# Fitting a minibinder to a BON domain-containing protein

The site poses a problem of mixed chemistry: a helix displays nonpolar side chains beside a charged glutamate, while nearby loops offer a proline, a histidine and polar backbone groups. A binder must cover the greasy surface without stranding the polar groups.

The target is a BON domain-containing protein from Actinoplanes sp. NBC_00393, and the binder has 73 residues. Nothing here is measured: all structures and binding effects are model predictions.

Target sequence: MDDYSDGEDDWEEFDDCSRSLSTDDMIAEVFAASLHGDPHIVGARMRVQVQNRVVILLGSVASVQAHGAMRQRAWDIPGVVDVCNRLSVTPPGDSQTSGPAQ

Starting binder: SVMEEAQKIIKEIEKVIKKAKKKGEGDLVNILEALAKILEDIAKSGDDSEEALKLVLKLAKIFYKLYDEFKNN

Co-folded model of the target and the binder:
Amino acid sequence: MDDYSDGEDDWEEFDDCSRSLSTDDMIAEVFAASLHGDPHIVGARMRVQVQNRVVILLGSVASVQAHGAMRQRAWDIPGVVDVCNRLSVTPPGDSQTSGPAQ
Amino acid sequence: SVMEEAQKIIKEIEKVIKKAKKKGEGDLVNILEALAKILEDIAKSGDDSEEALKLVLKLAKIFYKLYDEFKNN
């Protein structure tokens, strides 16, 4: 007759998780806050998600420089283990402005 | 003012950084230093907008959650 001792292991203990600030939530909030005053977000349409300490950047930025800057900001946040930079670069669609005299 | 509020929070963060270093909480020290740096950047910017104030208060909220968890450990 099987002893069902592993029946106690079937029991999930989600209830012991007090909802302290999760690391992923903290990383996301710190990333968003770090963007204050950053000129690279001008013209950007960006969303951040963080899962398992991986920062996922979605949407678009206005320059290659901004693309690299967002990646670097994500890597600089303590606790980040990887960055999935899915940002596209959409230069200002204003090539018709082509500089101040035009 | 936004600068005054940011500087107040920075000072509290530095106190907790000292305590966290003594307990060997390196991960906490790193994130607290990151929060302090962002608040310093806001304070230096001179941005006194409502948006800047909301950001300072959001960062303060993150800090107080971290501090509460630290105290309860």

At the start, the binder's second and third helices lie against the target's Met26 to Ser34 stretch, reaching out to its Ser20, Leu21, His36 and Pro78. Each mutant is made from the running best and compared with it. Mutations always refer to the binder.

## I31M

Q: Is I31M predicted to weaken the interaction with the target?

A: No, the predicted interaction tightens greatly. In the binder's second helix, Ile31 rests against target Met26, whereas Met31 lies against target Pro78. Methionine is unbranched and flexible, which may let it settle against the proline ring while remaining nonpolar. This mutant becomes the running best.

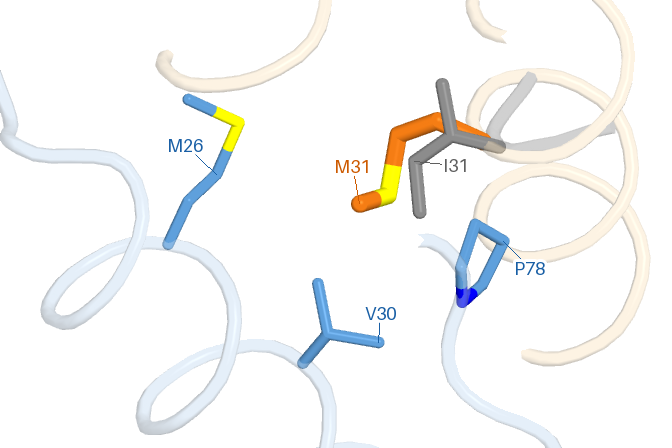
I31M near target Met26, Val30 and Pro78, with the old binder laid onto the new pose; old side chains are gray, new ones orange and target residues blue. Throughout, dashed lines are the polar contacts of just the one model drawn; the description keeps to bonds found in a majority of the models.

## D47A/E51Q

Q: D47A/E51Q and the running best are predicted to bind about equally: true or false?

A: False; the mutant is predicted to bind far worse and has no reliable pose. Binder Asp47, in a loop, touches and hydrogen-bonds to target His36, and alanine's methyl cannot make that bond. Glu51, in the third helix, has no steady target contact. The lost bond is a plausible cause, but the pair cannot be separated here. Neither is kept.

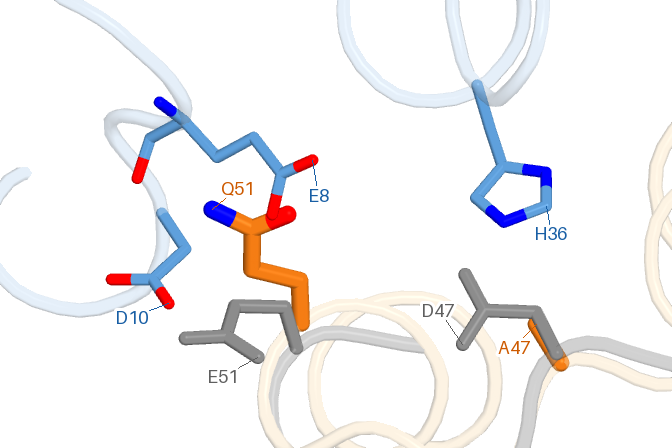
D47A/E51Q laid onto the earlier design's pose, with target Glu8, Asp10 and His36.

## K61R

Q: Does the K61R mutant gain or lose predicted affinity?

A: Neither; it is about unchanged. Neither lysine nor arginine holds a steady target contact from this third-helix position, and the positive charge is conserved, so the interface probably notices little. Lys61 stays.

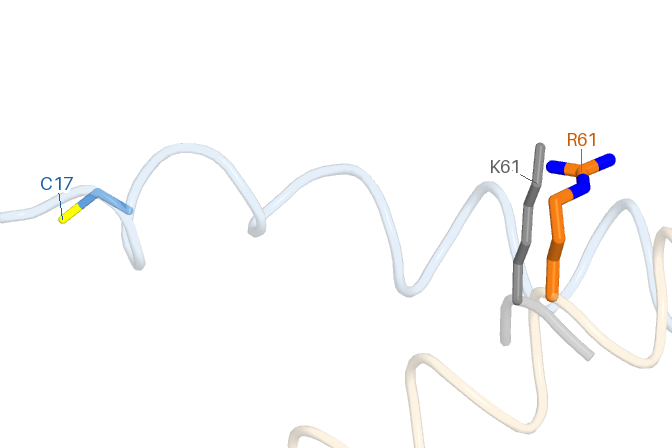
K61R with target Cys17.

## N30F/K54L

Q: Briefly, what does N30F/K54L do to predicted binding?

A: It impairs it severely, leaving no dependable pose. Binder Asn30, in the second helix, sits against target Pro78, while Lys54, in the third, has no steady partner. A phenyl ring may be too large beside the proline, although replacing a charge with leucine could also contribute. Both are dropped.

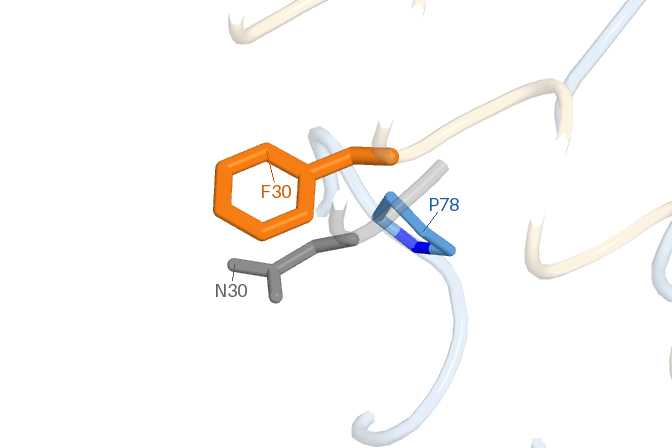
N30F with target Pro78.

## L35F/K58M

Q: In what direction, if any, would L35F/K58M move predicted binding?

A: Sharply downward, and the model cannot place the mutant with confidence. In the running best, second-helix Leu35 only grazes target Val30, and third-helix Lys58 only grazes target Glu29. Such light contacts do not explain so large a loss. Extra bulk at 35 or the missing positive charge near Glu29 could matter. Neither is retained.

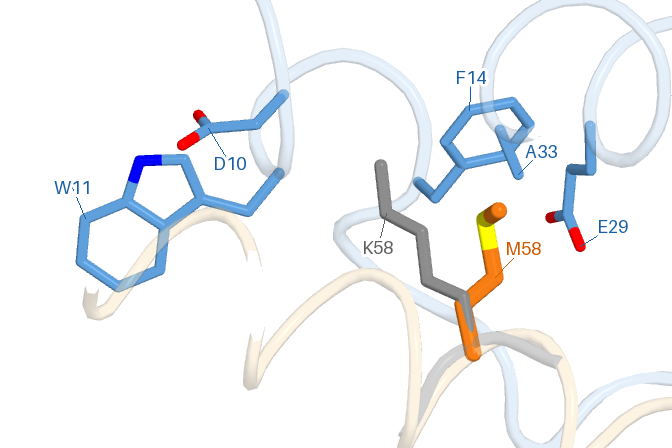
K58M laid onto the earlier design's pose, with target Asp10, Trp11, Phe14, Glu29 and Ala33.

## N30A/L35I

Q: A basic question: what does N30A/L35I do to predicted affinity?

A: It raises it. Binder Ala30 keeps the contact that Asn30 makes with target Pro78, and Ile35, like the leucine, only brushes target Val30. The pose shifts, however, and binder Ile38 now reaches that valine too. A small, helix-favoring alanine may let the surfaces settle together, though neither mutation can be credited alone. Both enter the running best.

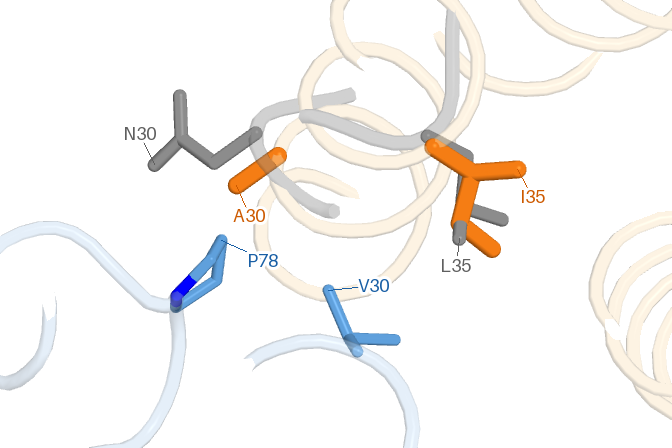
N30A/L35I with target Val30 and Pro78.

## I38W/K58Y

Q: Does the model expect I38W/K58Y to weaken the interaction?

A: Yes, greatly, and no convincing pose emerges. Binder Ile38, in the second helix, fits against target Val30, Ala33 and Ser34, while Lys58 now lies against target Glu29 and forms a salt bridge with it. Tryptophan may crowd the first patch, and tyrosine cannot supply the charge for the second. Either could account for the loss, and both are discarded.

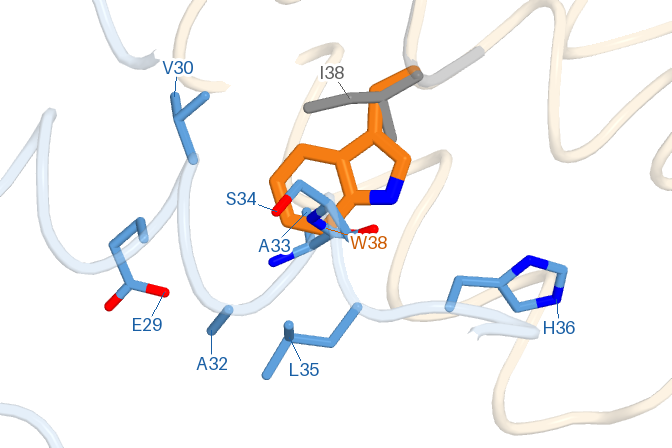
I38W laid onto the earlier design's pose, with target Glu29, Val30 and Ala32 through His36.

## L59W

Q: L59W and the running best have about the same predicted affinity: true or false?

A: False; the mutant's is far lower, with no trustworthy pose. Binder Leu59, in the third helix, rests on target Ala33. An alanine lets a partner helix approach closely, so the much larger indole probably has no room. Leu59 stays.

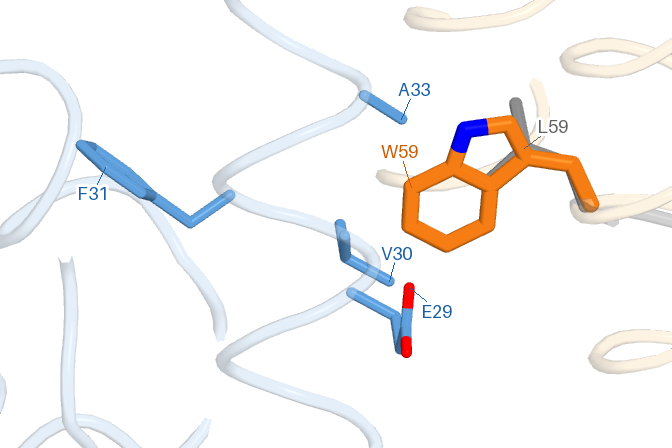
L59W laid onto the earlier design's pose, with target Glu29, Val30, Phe31 and Ala33.

## A30V

Q: Is the A30V mutant expected to gain or lose affinity?

A: It loses predicted affinity. Binder Val30 touches target Pro78 just as Ala30 does, so the contacts alone give no reason. Valine is larger and its branching suits a helix less well. A preference for a small residue here would also fit the earlier mutants carrying phenylalanine and alanine. Ala30 is retained.

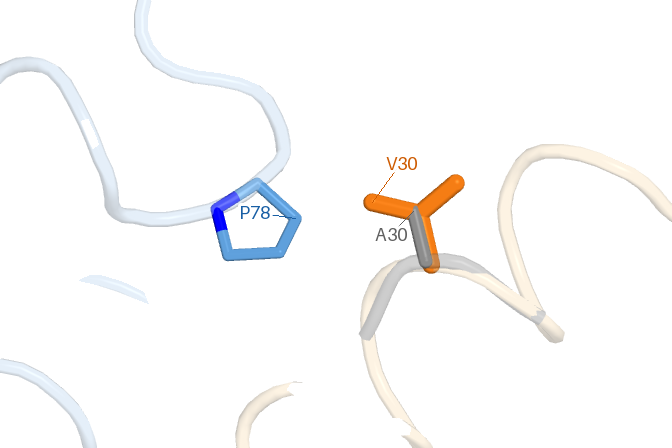
A30V with target Pro78.

## I38M/K65G

Q: In brief, how does I38M/K65G affect modelled binding?

A: It impairs it badly, and the pose becomes uncertain. Methionine replaces the compact Ile38 that covers target Val30, Ala33 and Ser34. Glycine removes the Lys65 side chain that leans on target Leu21, and may also loosen the binder's third helix. The two effects cannot be told apart, and neither mutation is kept.

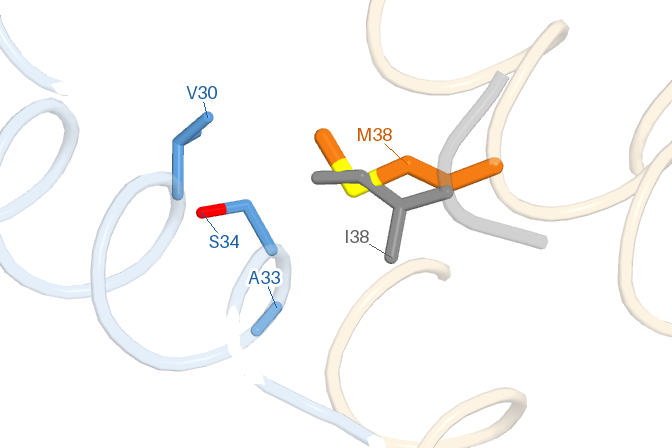
I38M with target Val30, Ala33 and Ser34.

## L55Y

Q: Which way, if any, would L55Y move predicted binding?

A: Downward. Binder Leu55, in the third helix, spans target Ala33 and His36. Tyr55 keeps Ala33 but trades His36 for target Ala32, and the pose shifts. The long, rigid ring seems to fit less well than leucine between the alanine and histidine. Leu55 stays.

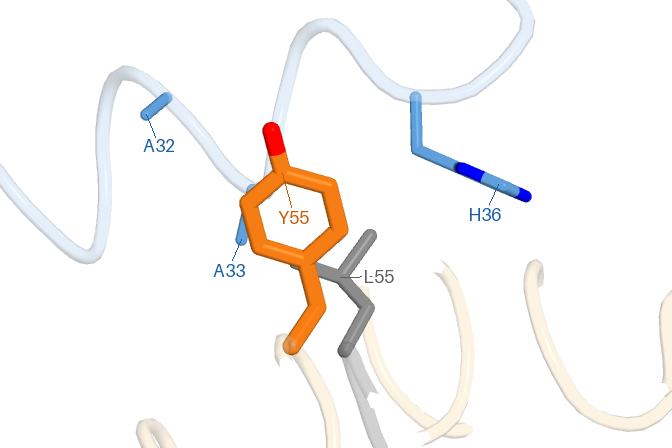
L55Y with target Ala32, Ala33 and His36.

## D47S

Q: Put simply, what does D47S do to predicted affinity?

A: It reduces it. Binder Asp47 touches and hydrogen-bonds to target His36, whereas Ser47 makes no steady target contact. Serine can form hydrogen bonds, but it is shorter and uncharged, and probably cannot hold the histidine from this loop. This single mutation supports the suspicion raised by D47A/E51Q. Asp47 remains.

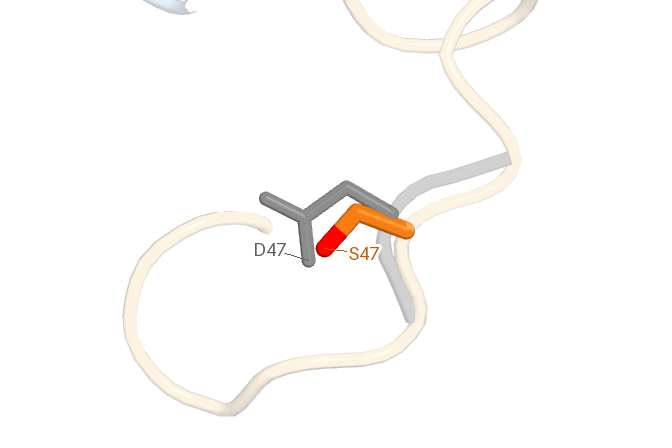
D47S, with the old binder laid onto the new pose and no target residue near enough to draw.

## I38F/L55D

Q: Is I38F/L55D predicted to weaken the interaction?

A: Yes, severely; the model finds no reliable placement. Phenylalanine puts a ring where binder Ile38 meets target Val30, Ala33 and Ser34. Aspartate puts a charge where Leu55 covers target Ala33 and His36, and burying a charge is usually costly. Every replacement of Ile38 so far has come with a second mutation, so its own share is unresolved. Both are dropped.

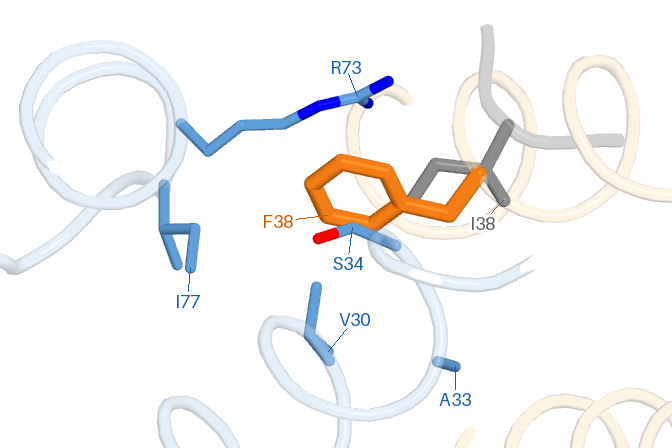
I38F with target Val30, Ala33, Ser34, Arg73 and Ile77.

## S45H

Q: S45H and the running best are expected to bind about equally: true or false?

A: False; the mutant is predicted to bind worse. Binder Ser45, in the second helix, lightly touches target His36, while His45 has no steady target contact. Losing so faint a contact explains little, though the larger ring may be awkward in this corner. Ser45 stays.

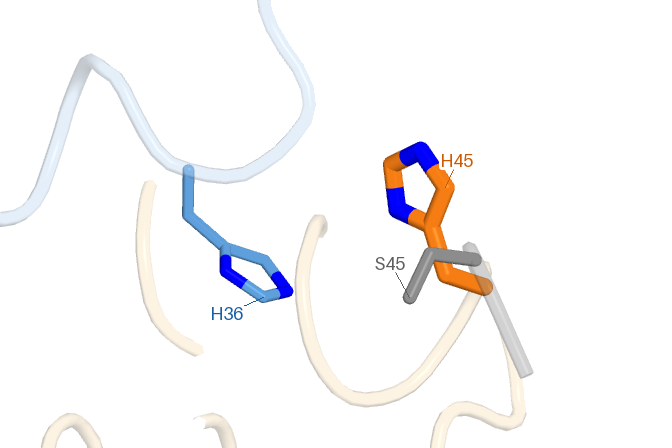
S45H with target His36.

## E5K/K65Q

Q: Does the E5K/K65Q mutant gain or lose affinity in the model?

A: It gains predicted affinity. Binder Lys65 touches only target Leu21. Gln65 keeps that contact, adds target Ser20 and hydrogen-bonds to the Leu21 backbone, a good use of a neutral amide beside a loop. Position 5, in the first helix, has no steady target contact with either residue. The contacts point toward Gln65, but Lys5 could help indirectly, as the target is acidic overall. Both join the running best.

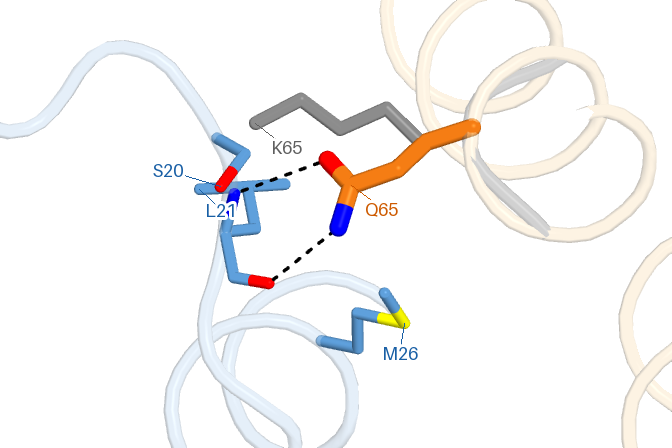
K65Q with target Ser20, Leu21 and Met26, the old binder laid onto the new pose.

## D27E/K61R

Q: Briefly, what is the predicted effect of D27E/K61R on binding?

A: Essentially none. Binder Asp27, in the second helix, and Lys61 have no steady target contacts. The longer Glu27 forms a salt bridge with target Arg53, and Arg61 now hydrogen-bonds to the backbone of target Arg19. These peripheral bonds may only repay the cost of shedding water and immobilizing flexible side chains. Neither mutation is carried forward.

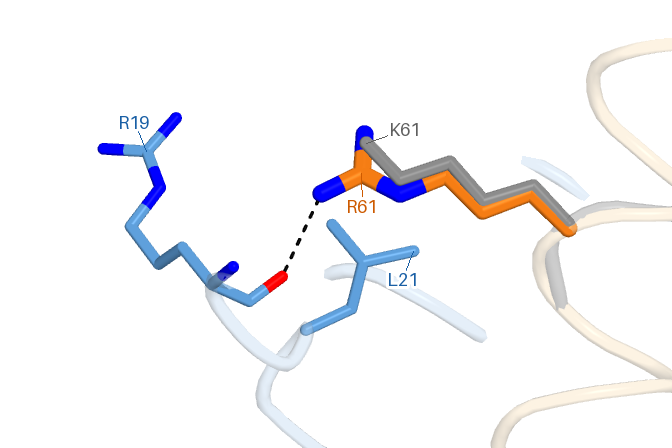
K61R with target Arg19 and Leu21.

## The resulting design

The best design overall carries E5K/N30A/I31M/L35I/K65Q. It is predicted to bind far better than the starting binder, and its interface is modelled with confidence.

Final binder: SVMEKAQKIIKEIEKVIKKAKKKGEGDLVAMLEAIAKILEDIAKSGDDSEEALKLVLKLAKIFYQLYDEFKNN

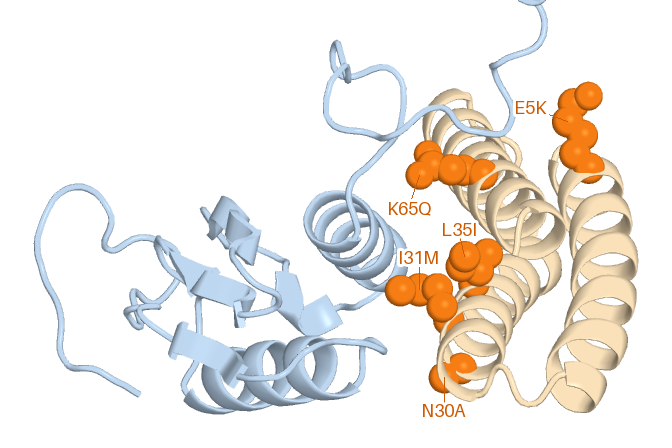
The whole final complex, with the target pale blue, the binder pale orange and side chains that differ from the start as orange spheres.

## What this target wants from a binder

The predictions favor a nonpolar center built from small and medium side chains. Binder Ala30, Met31 and Ala34 cover target Pro78, with Met31 also reaching target Val30; that methionine is the clearest single gain. Binder Ile38, Leu55 and Leu59 surround target Ala33, while binder Ile62 and Leu66, neither of them varied, cover target Met26.

Around that center, the model favors polar groups matched to their partners. Binder Asp47 hydrogen-bonds to target His36, which binder Ile42 and Leu55 also touch. Binder Lys58 pairs with target Glu29, and binder Gln65 bonds to the backbone of target Leu21, although neither position was changed alone.

The predictions argue against aromatic bulk at binder positions 55 and 59, valine at 30, histidine at 45 and a shorter side chain at 47. Replacing Ile38 or Lys58 also looks risky, on the evidence of double mutants only. Extra polar contacts from binder positions 27 and 61 bring no predicted gain.